# Shaping a minibinder against a MoaD/ThiS family protein

A phenylalanine on one of the target's helices stood out at this site, offering an aromatic surface beside the edge of a β-sheet. The target was a MoaD/ThiS family protein from Candidatus Cloacimonadota, possibly a single domain of it, and the binder was an 86-residue miniprotein.

Target sequence: MNNRIFKAQRIVITYDRTLQLITDRESEECVVSQNTYFFFILASVLETYPEIKKRFPPGILGFTVNGVPPDDDTLLQDGDIVHFSIPTIGNYLIEGQ

Starting binder: RIELDGATVDAYAEQGTLLAASVEDGAYVVEFEIAPDFVEDPSVPARARVEIDGSRVTVTFRPADSDDEDEPVEVKPFIFVIRLRR

Predicted complex (target, then binder):
Amino acid sequence: MNNRIFKAQRIVITYDRTLQLITDRESEECVVSQNTYFFFILASVLETYPEIKKRFPPGILGFTVNGVPPDDDTLLQDGDIVHFSIPTIGNYLIEGQ
Amino acid sequence: RIELDGATVDAYAEQGTLLAASVEDGAYVVEFEIAPDFVEDPSVPARARVEIDGSRVTVTFRPADSDDEDEPVEVKPFIFVIRLRR
């Protein structure tokens, strides 16, 4: 019990071209515990890149897990790809959307 | 939050604090101190050790003294995120 080895999950975080202006990278490798909600990844990214929140109002940042929008209860799985994007078709600021 | 050669390691744990990060034999090793209210005996600090060796990731839990792996440490689910940025 003291020396238990627990499986952790490897995921990849990817960024669209707009966000790459802030992150300077297309992707990041990430290791998360079992039972880690998507929300923790979002919070970690925003902590690392505070300019995202500064430049884009809440609700503009788009995100998917394996191409599917997550909800509040989405748990990450091994091999998941978490993609962040900013809508490029609107140079509009879209509130609440 | 710890800079290593060739990479920045950003580590976060919901119920602990980042203690250290290092590279050993080409593997990343990240340690967290576990908050007392998530261990069976809060008078004995506990640590989570995460080793990232290529595609293999190993998590172990032990007392903070780390000299005796046989000491029991019961923890609630320990939630962490480790991001490797190059």

All structures were modeled, and every verdict on binding was a prediction drawn from those models rather than a measurement.

The phenylalanine was target F40. At the outset, binder residues 80–84 formed backbone hydrogen bonds along the target strand from E29 to S33, while binder V57, T58 and F61 lay against target I5, F6 and A8. Each step mutated the current lead and was compared with it.

## The strand beside target V31–S33

Step 1 combined S55→Q, E69→D and F80→E, and ranked far lower. Binder F80 had rested against target V31, V32 and S33, with its backbone hydrogen-bonded to S33, whereas S55 and E69 had only grazed the target. The variant could not be placed reliably. A charge next to two valines was a plausible cause, though it was not tested alone.

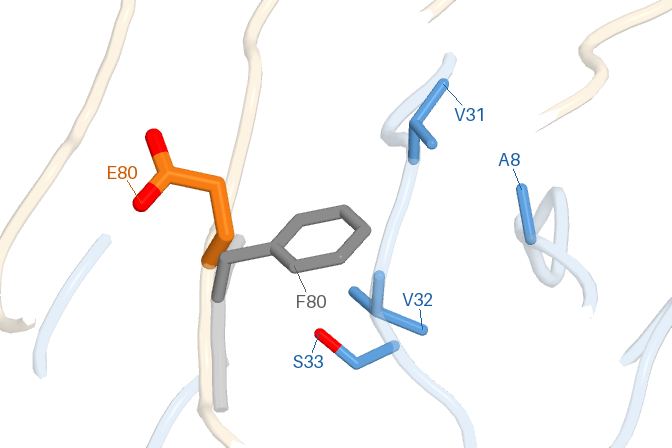
Binder F80→E near target A8 and V31–S33, with the old side chain gray, the new one orange and target residues blue. Dashes in these pictures mark polar contacts in a single prediction; only those that persist from model to model count as bonds in the text.

In step 2, F80→I alone was expected to hurt. Again no dependable binding arrangement emerged. Isoleucine is hydrophobic too, so this suggested that the position needed the reach or flat face of a ring.

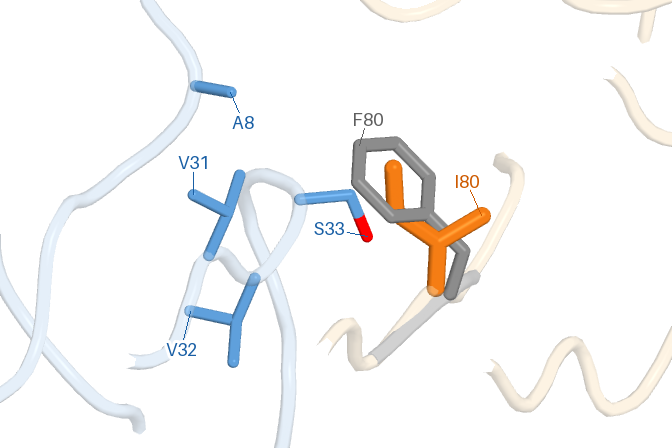
Binder F80→I beside target A8, V31, V32 and S33.

Step 3, with F78→Q, F80→W and R85→Q, ranked lower. Tryptophan preserved the old contacts and also reached target A8, and Q78 kept the backbone hydrogen bond to target S33. Binder Q85 gave up packing on target R25, E28 and T48 for a hydrogen bond to Y49, while binder R83 lost target I13. A larger ring evidently fitted, but the cost could not be assigned to one mutation.

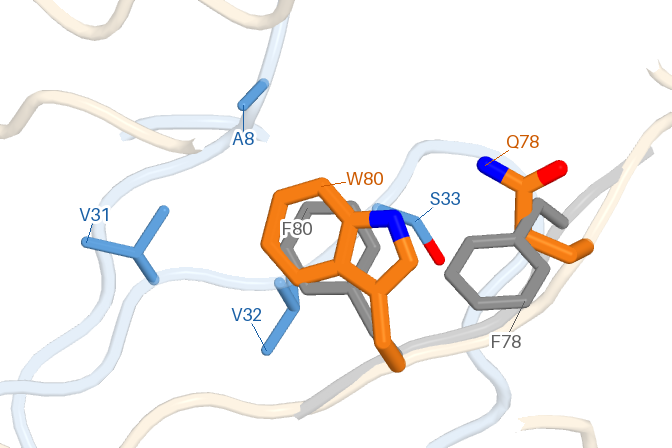
Binder F80→W and F78→Q with target A8 and V31–S33.

F80→N and L84→G, in step 4, were expected to hurt badly. The complex became too uncertain to interpret. Besides the ring, this pair altered a residue whose backbone had paired with target E29, and flexible glycine may have weakened that strand.

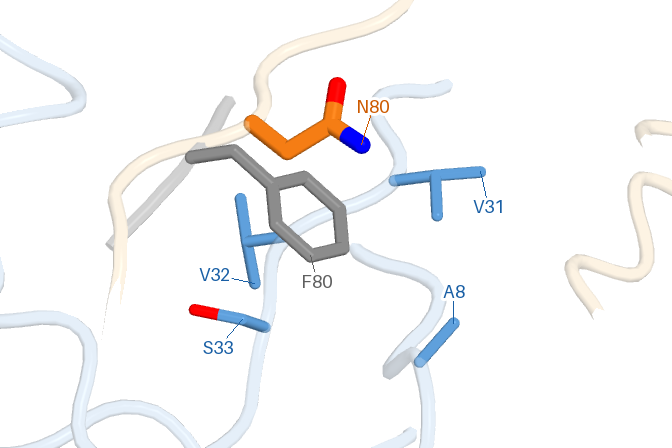
Binder F80→N near target A8, V31, V32 and S33.

## Around the helix bearing target F40

Step 5 made only V81→L, ranked higher and became the current lead. Valine had touched target V32 and I41. Leucine kept both and extended to C30, F40 and S44, so its extra length probably filled the space between strand and helix better. Elsewhere, binder F78 gained contact with target F6, and binder E14 lost F40.

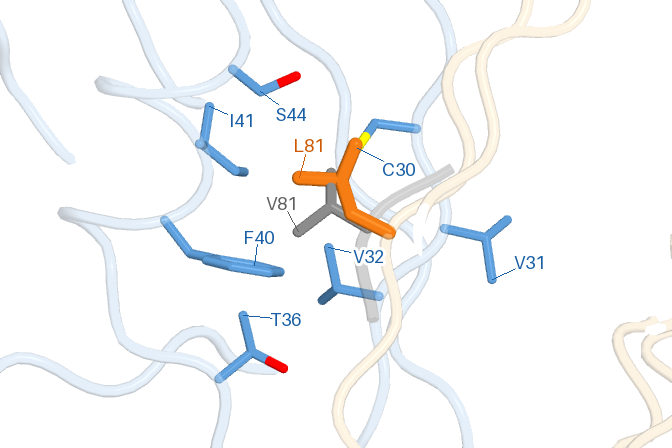
Binder V81→L among target C30, V32, F40, I41 and S44.

Step 6 paired Y12→S with S55→A, ranked about level and was not kept. Binder Y12 had packed against target F40, which serine scarcely reached, and A55 lost a backbone hydrogen bond to target R10. A new backbone pairing of binder V59 with target F6 may have offset these losses.

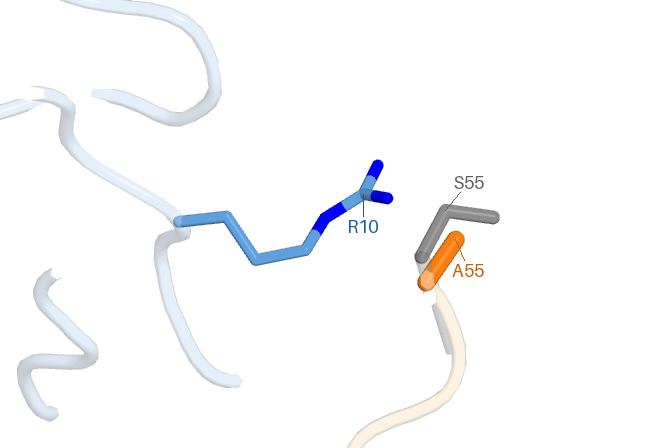
Binder S55→A next to target R10.

No real change was expected from Y12→S with E74→A in step 7, so the lead stood. Position 74 had no lasting target contact in either form. As binder residue 12 withdrew from target F40, binder E14 settled against it, perhaps making the tyrosine dispensable.

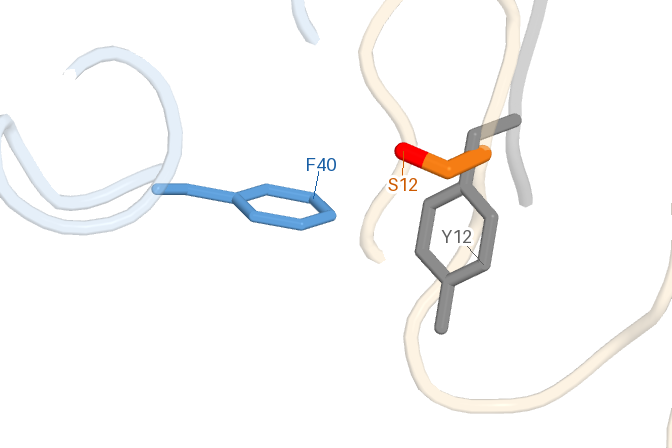
Binder Y12→S facing target F40.

Step 8 brought Y12→S, Q15→N and V44→I, and also ranked alongside the lead without replacing it. Binder positions 15 and 44 made no regular contact with the target, and E14 again took over at target F40.

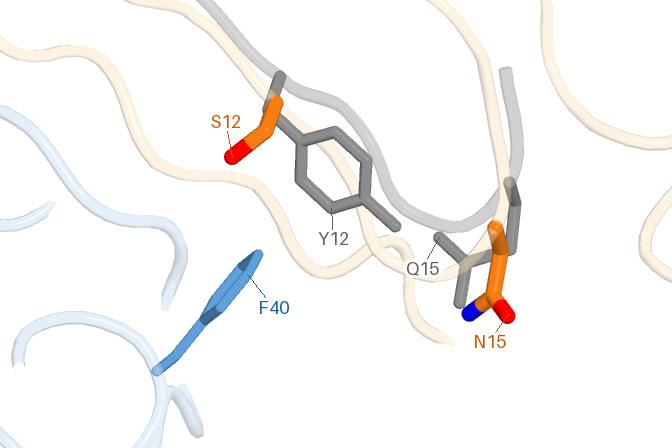
Binder Y12→S and Q15→N, shown with target F40.

Y12→V, I79→N and L81→V, in step 9, were expected neither to help nor to hurt, and were dropped. Binder V12 hardly met target F40, and N79 exchanged packing on F40 for a hydrogen bond to target S33. Binder V81 lost target C30 and S44 but held V32, F40 and I41. Since leucine had ranked higher by itself, the other mutations may have compensated for its removal.

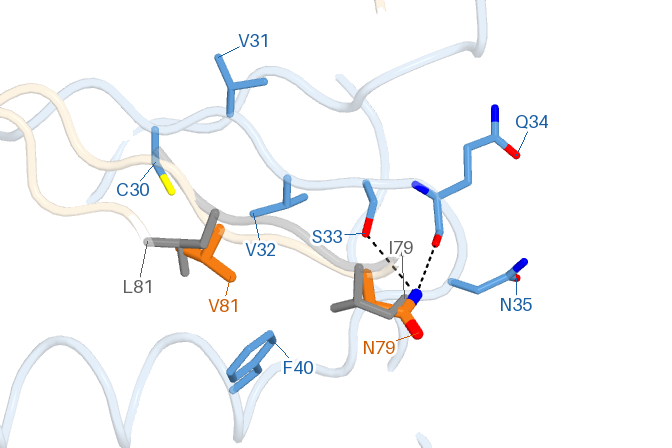
Binder L81→V and I79→N near target C30–N35 and F40.

## The sheet surface and its neighboring loops

Step 10, comprising V73→I, V75→A and F80→T, ranked far lower. The model gave no trustworthy placement. Neither binder valine had made stable contact with the target, which cast suspicion on threonine, another nonaromatic replacement at position 80.

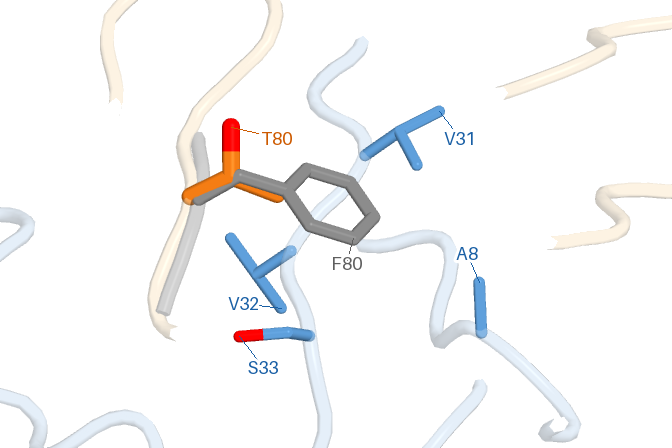
Binder F80→T beside target A8 and V31–S33.

With F61→Y, P63→L and F80→Y, step 11 ranked about the same, leaving the lead in place. Binder Y61 still lay against target F6, and position 63 stayed out of the interface. Binder Y80 lost target V31 but retained V32, S33 and the backbone hydrogen bonds, consistent with a site that accommodated aromatic rings.

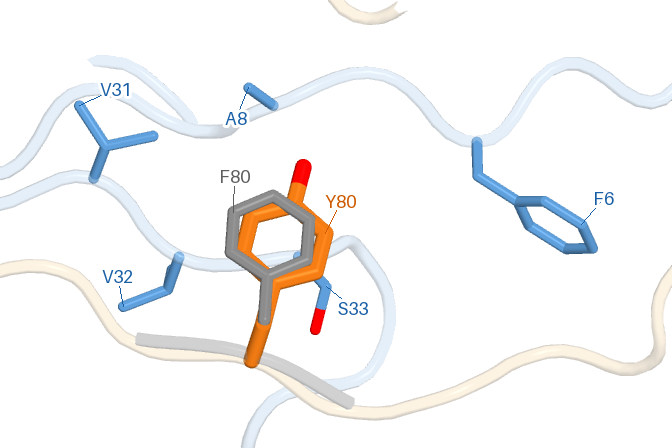
Binder F80→Y with target F6, A8, V31, V32 and S33.

Step 12 introduced I52→E, E71→R and F78→W, which together were expected to hurt. Binder residue 52 traded packing on target V31 for a salt bridge with R10. Binder W78 left target F6 and only brushed S33, while position 71 remained uninvolved. An exposed salt bridge competes with water, and here it may not have repaid the lost hydrophobic contacts.

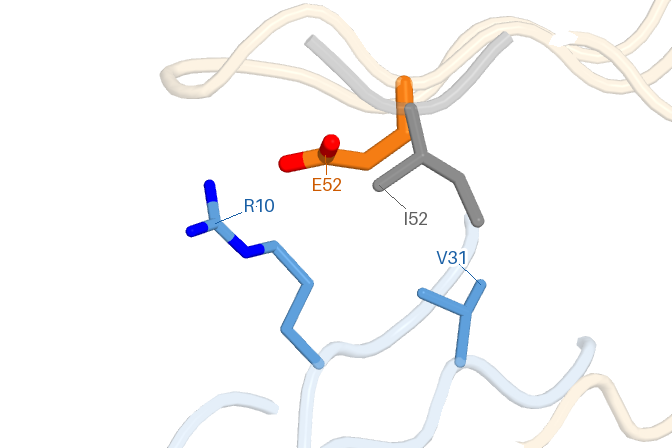
Binder I52→E with target R10 and V31.

Y12→S, L19→V and Y28→L ranked higher in step 13, and all three entered the current lead. Binder positions 19 and 28 had no persistent target contacts, but S12 now packed on target F40, as did binder E14. The backbone hydrogen bond to target R10 passed from binder S55 to G54, S55 paired with the backbone of target A8, and binder V57 released target R10 and V31. Because Y12→S had been neutral in other combinations, the two remote mutations may have helped the binder reseat itself, although the contacts did not show how.

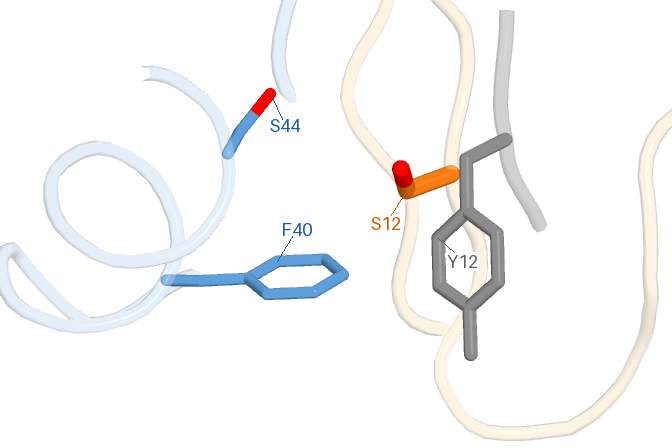
Binder Y12→S near target F40 and S44.

## Between target F6 and S33

Step 14 joined R56→W to F80→Y, a pair expected to help, and both were carried forward. Binder R56 had touched target I5, whereas tryptophan lay against F6 and K7, suitable partners for a broad ring given their aromatic and long aliphatic side chains. Binder F80 had by now leaned toward target F6; tyrosine packed on V32 instead and kept the bonds to S33. Binder V57 lost its packing on F6, and T58 lost I5. This step could not divide the credit between the two rings.

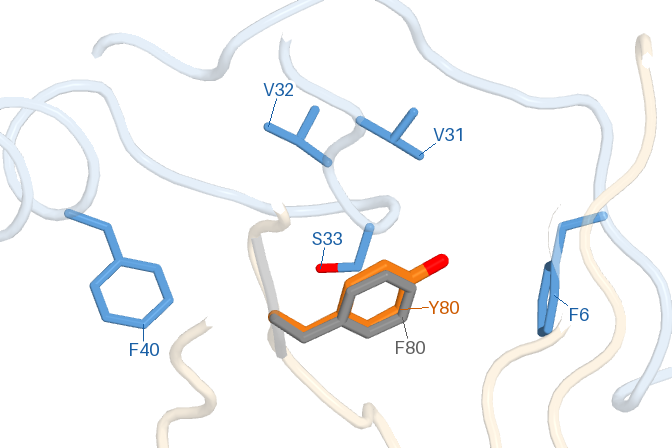
Binder F80→Y amid target F6, V31–S33 and F40.

D37→E, V57→I and Y80→F ranked lower in step 15. Binder position 37 stayed clear of the target, and I57 added packing on target F6 and V31. The ring at binder position 80 moved from target V32 back to F6. Binder F61 and P77 also picked up target R4 and N35, respectively, yet the added contacts did not yield a better prediction.

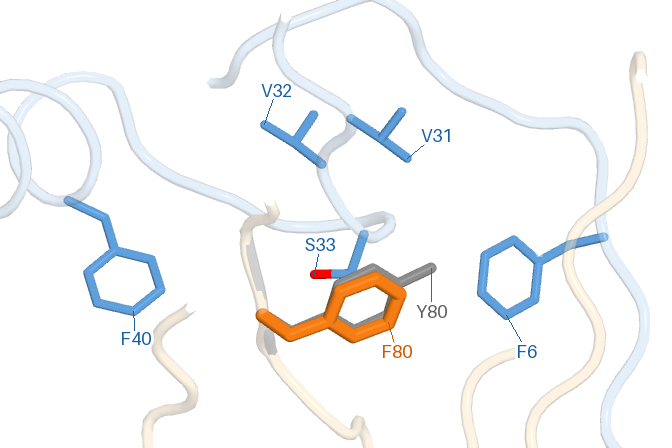
Binder Y80→F with target F6, V31–S33 and F40.

## Both faces of the paired strand

In step 16, G54→Y, L81→F and R85→E were expected to hurt. Binder Y54 kept the backbone hydrogen bond to target R10. Binder F81 reached further, to target I13 and V32, but binder R83 lost I13 and its hydrogen bond to the backbone of target S44, which hinted at crowding. Binder S12 also left target F40. Binder E85 gained a salt bridge with target R25 but sat near the negative E28, swapping one like-charge neighbor for another.

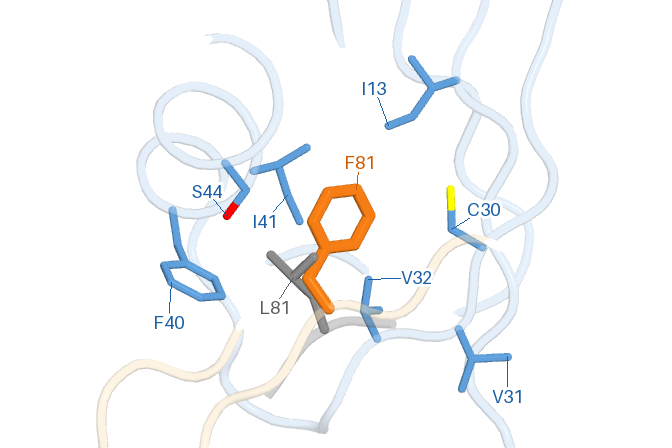
Binder L81→F among target I13, C30, V32, F40, I41 and S44.

Step 17 tried V57→I and Y80→F without D37→E, and ranked lower. Binder I57 again spread onto target F6 and V31, and F80 again favored F6 over V32. The mutation at position 37 was therefore not needed for the decline.

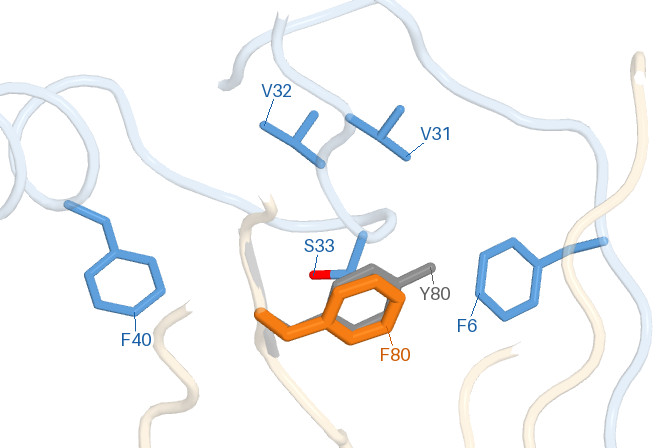
Binder Y80→F near target F6, V32 and S33.

E69→P with Y80→F, in step 18, was likewise expected to hurt. Binder position 69 had no consistent target contact before or after. The ring made the same shift away from target V32, and new packing by binder V57, T58 and I79 on target F6, I5 and T36, respectively, did not rescue the ranking.

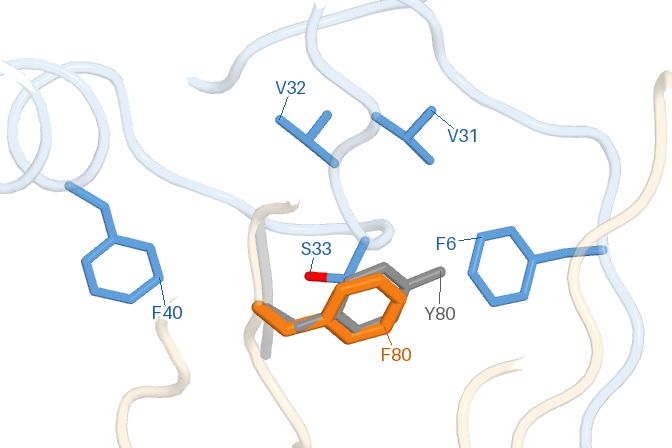
Binder Y80→F alongside target F6 and V31–S33.

Step 19 tested Y80→F by itself, and it ranked lower. The backbone bonds to target S33 survived, but the ring once more traded V32 for F6. Binder V57 and T58 regained packing, and V75 formed a backbone hydrogen bond to target R4. This isolated the value of tyrosine in the current lead. Its hydroxyl may have favored the position against V32, although no hydrogen bond from that group to the target was seen. Given the level result of step 11, the advantage may have depended on the surrounding residues.

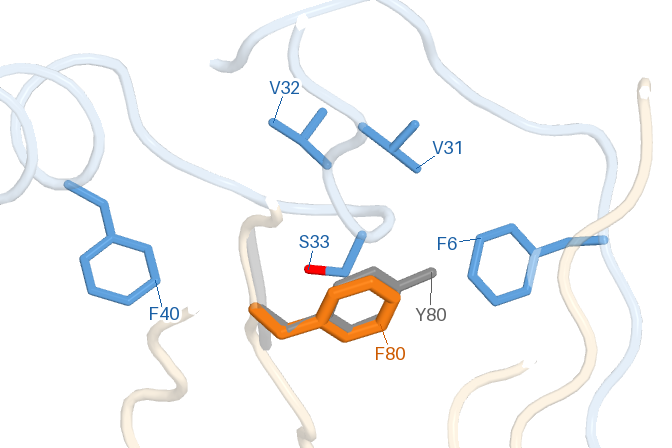
Binder Y80→F shown against target F6, V31, V32, S33 and F40.

## What the target asked of a binder

The best design was the one from step 14, carrying Y12→S, L19→V, Y28→L, R56→W, F80→Y and V81→L. It ranked far higher than the start, and its interface was predicted with confidence.

Final binder: RIELDGATVDASAEQGTLVAASVEDGALVVEFEIAPDFVEDPSVPARARVEIDGSWVTVTFRPADSDDEDEPVEVKPFIYLIRLRR

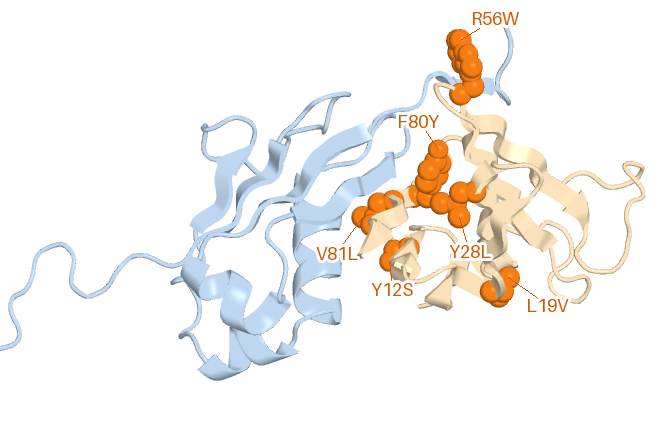
The whole final complex, with the target pale blue, the binder pale orange and side chains that differ from the start as orange spheres.

The predictions favored a binder that paired its backbone with two target strands: residues 80, 82 and 84 with target S33, V31 and E29, and residues 55, 57 and 59 with target A8, F6 and R4. Binder position 80 called for an aromatic ring, preferably tyrosine in the final setting. Position 81 suited leucine, a medium-sized hydrophobic side chain reaching target C30, F40, I41 and S44.

Tryptophan at binder position 56, against target F6 and K7, and a small residue at position 12 belonged to favored combinations, though neither was tested alone. Binder R83 was never mutated, but it made a salt bridge with target E28 and hydrogen bonds to S44 and T48, making it sensible to preserve.

The predictions argued most clearly against nonaromatic residues at position 80. More tentatively, since these came in combinations, they disfavored extra bulk at 81, glycine at 84, a charge in place of I52, and glutamine or glutamate in place of R85. Throughout, additional contacts alone were no guarantee of stronger predicted binding.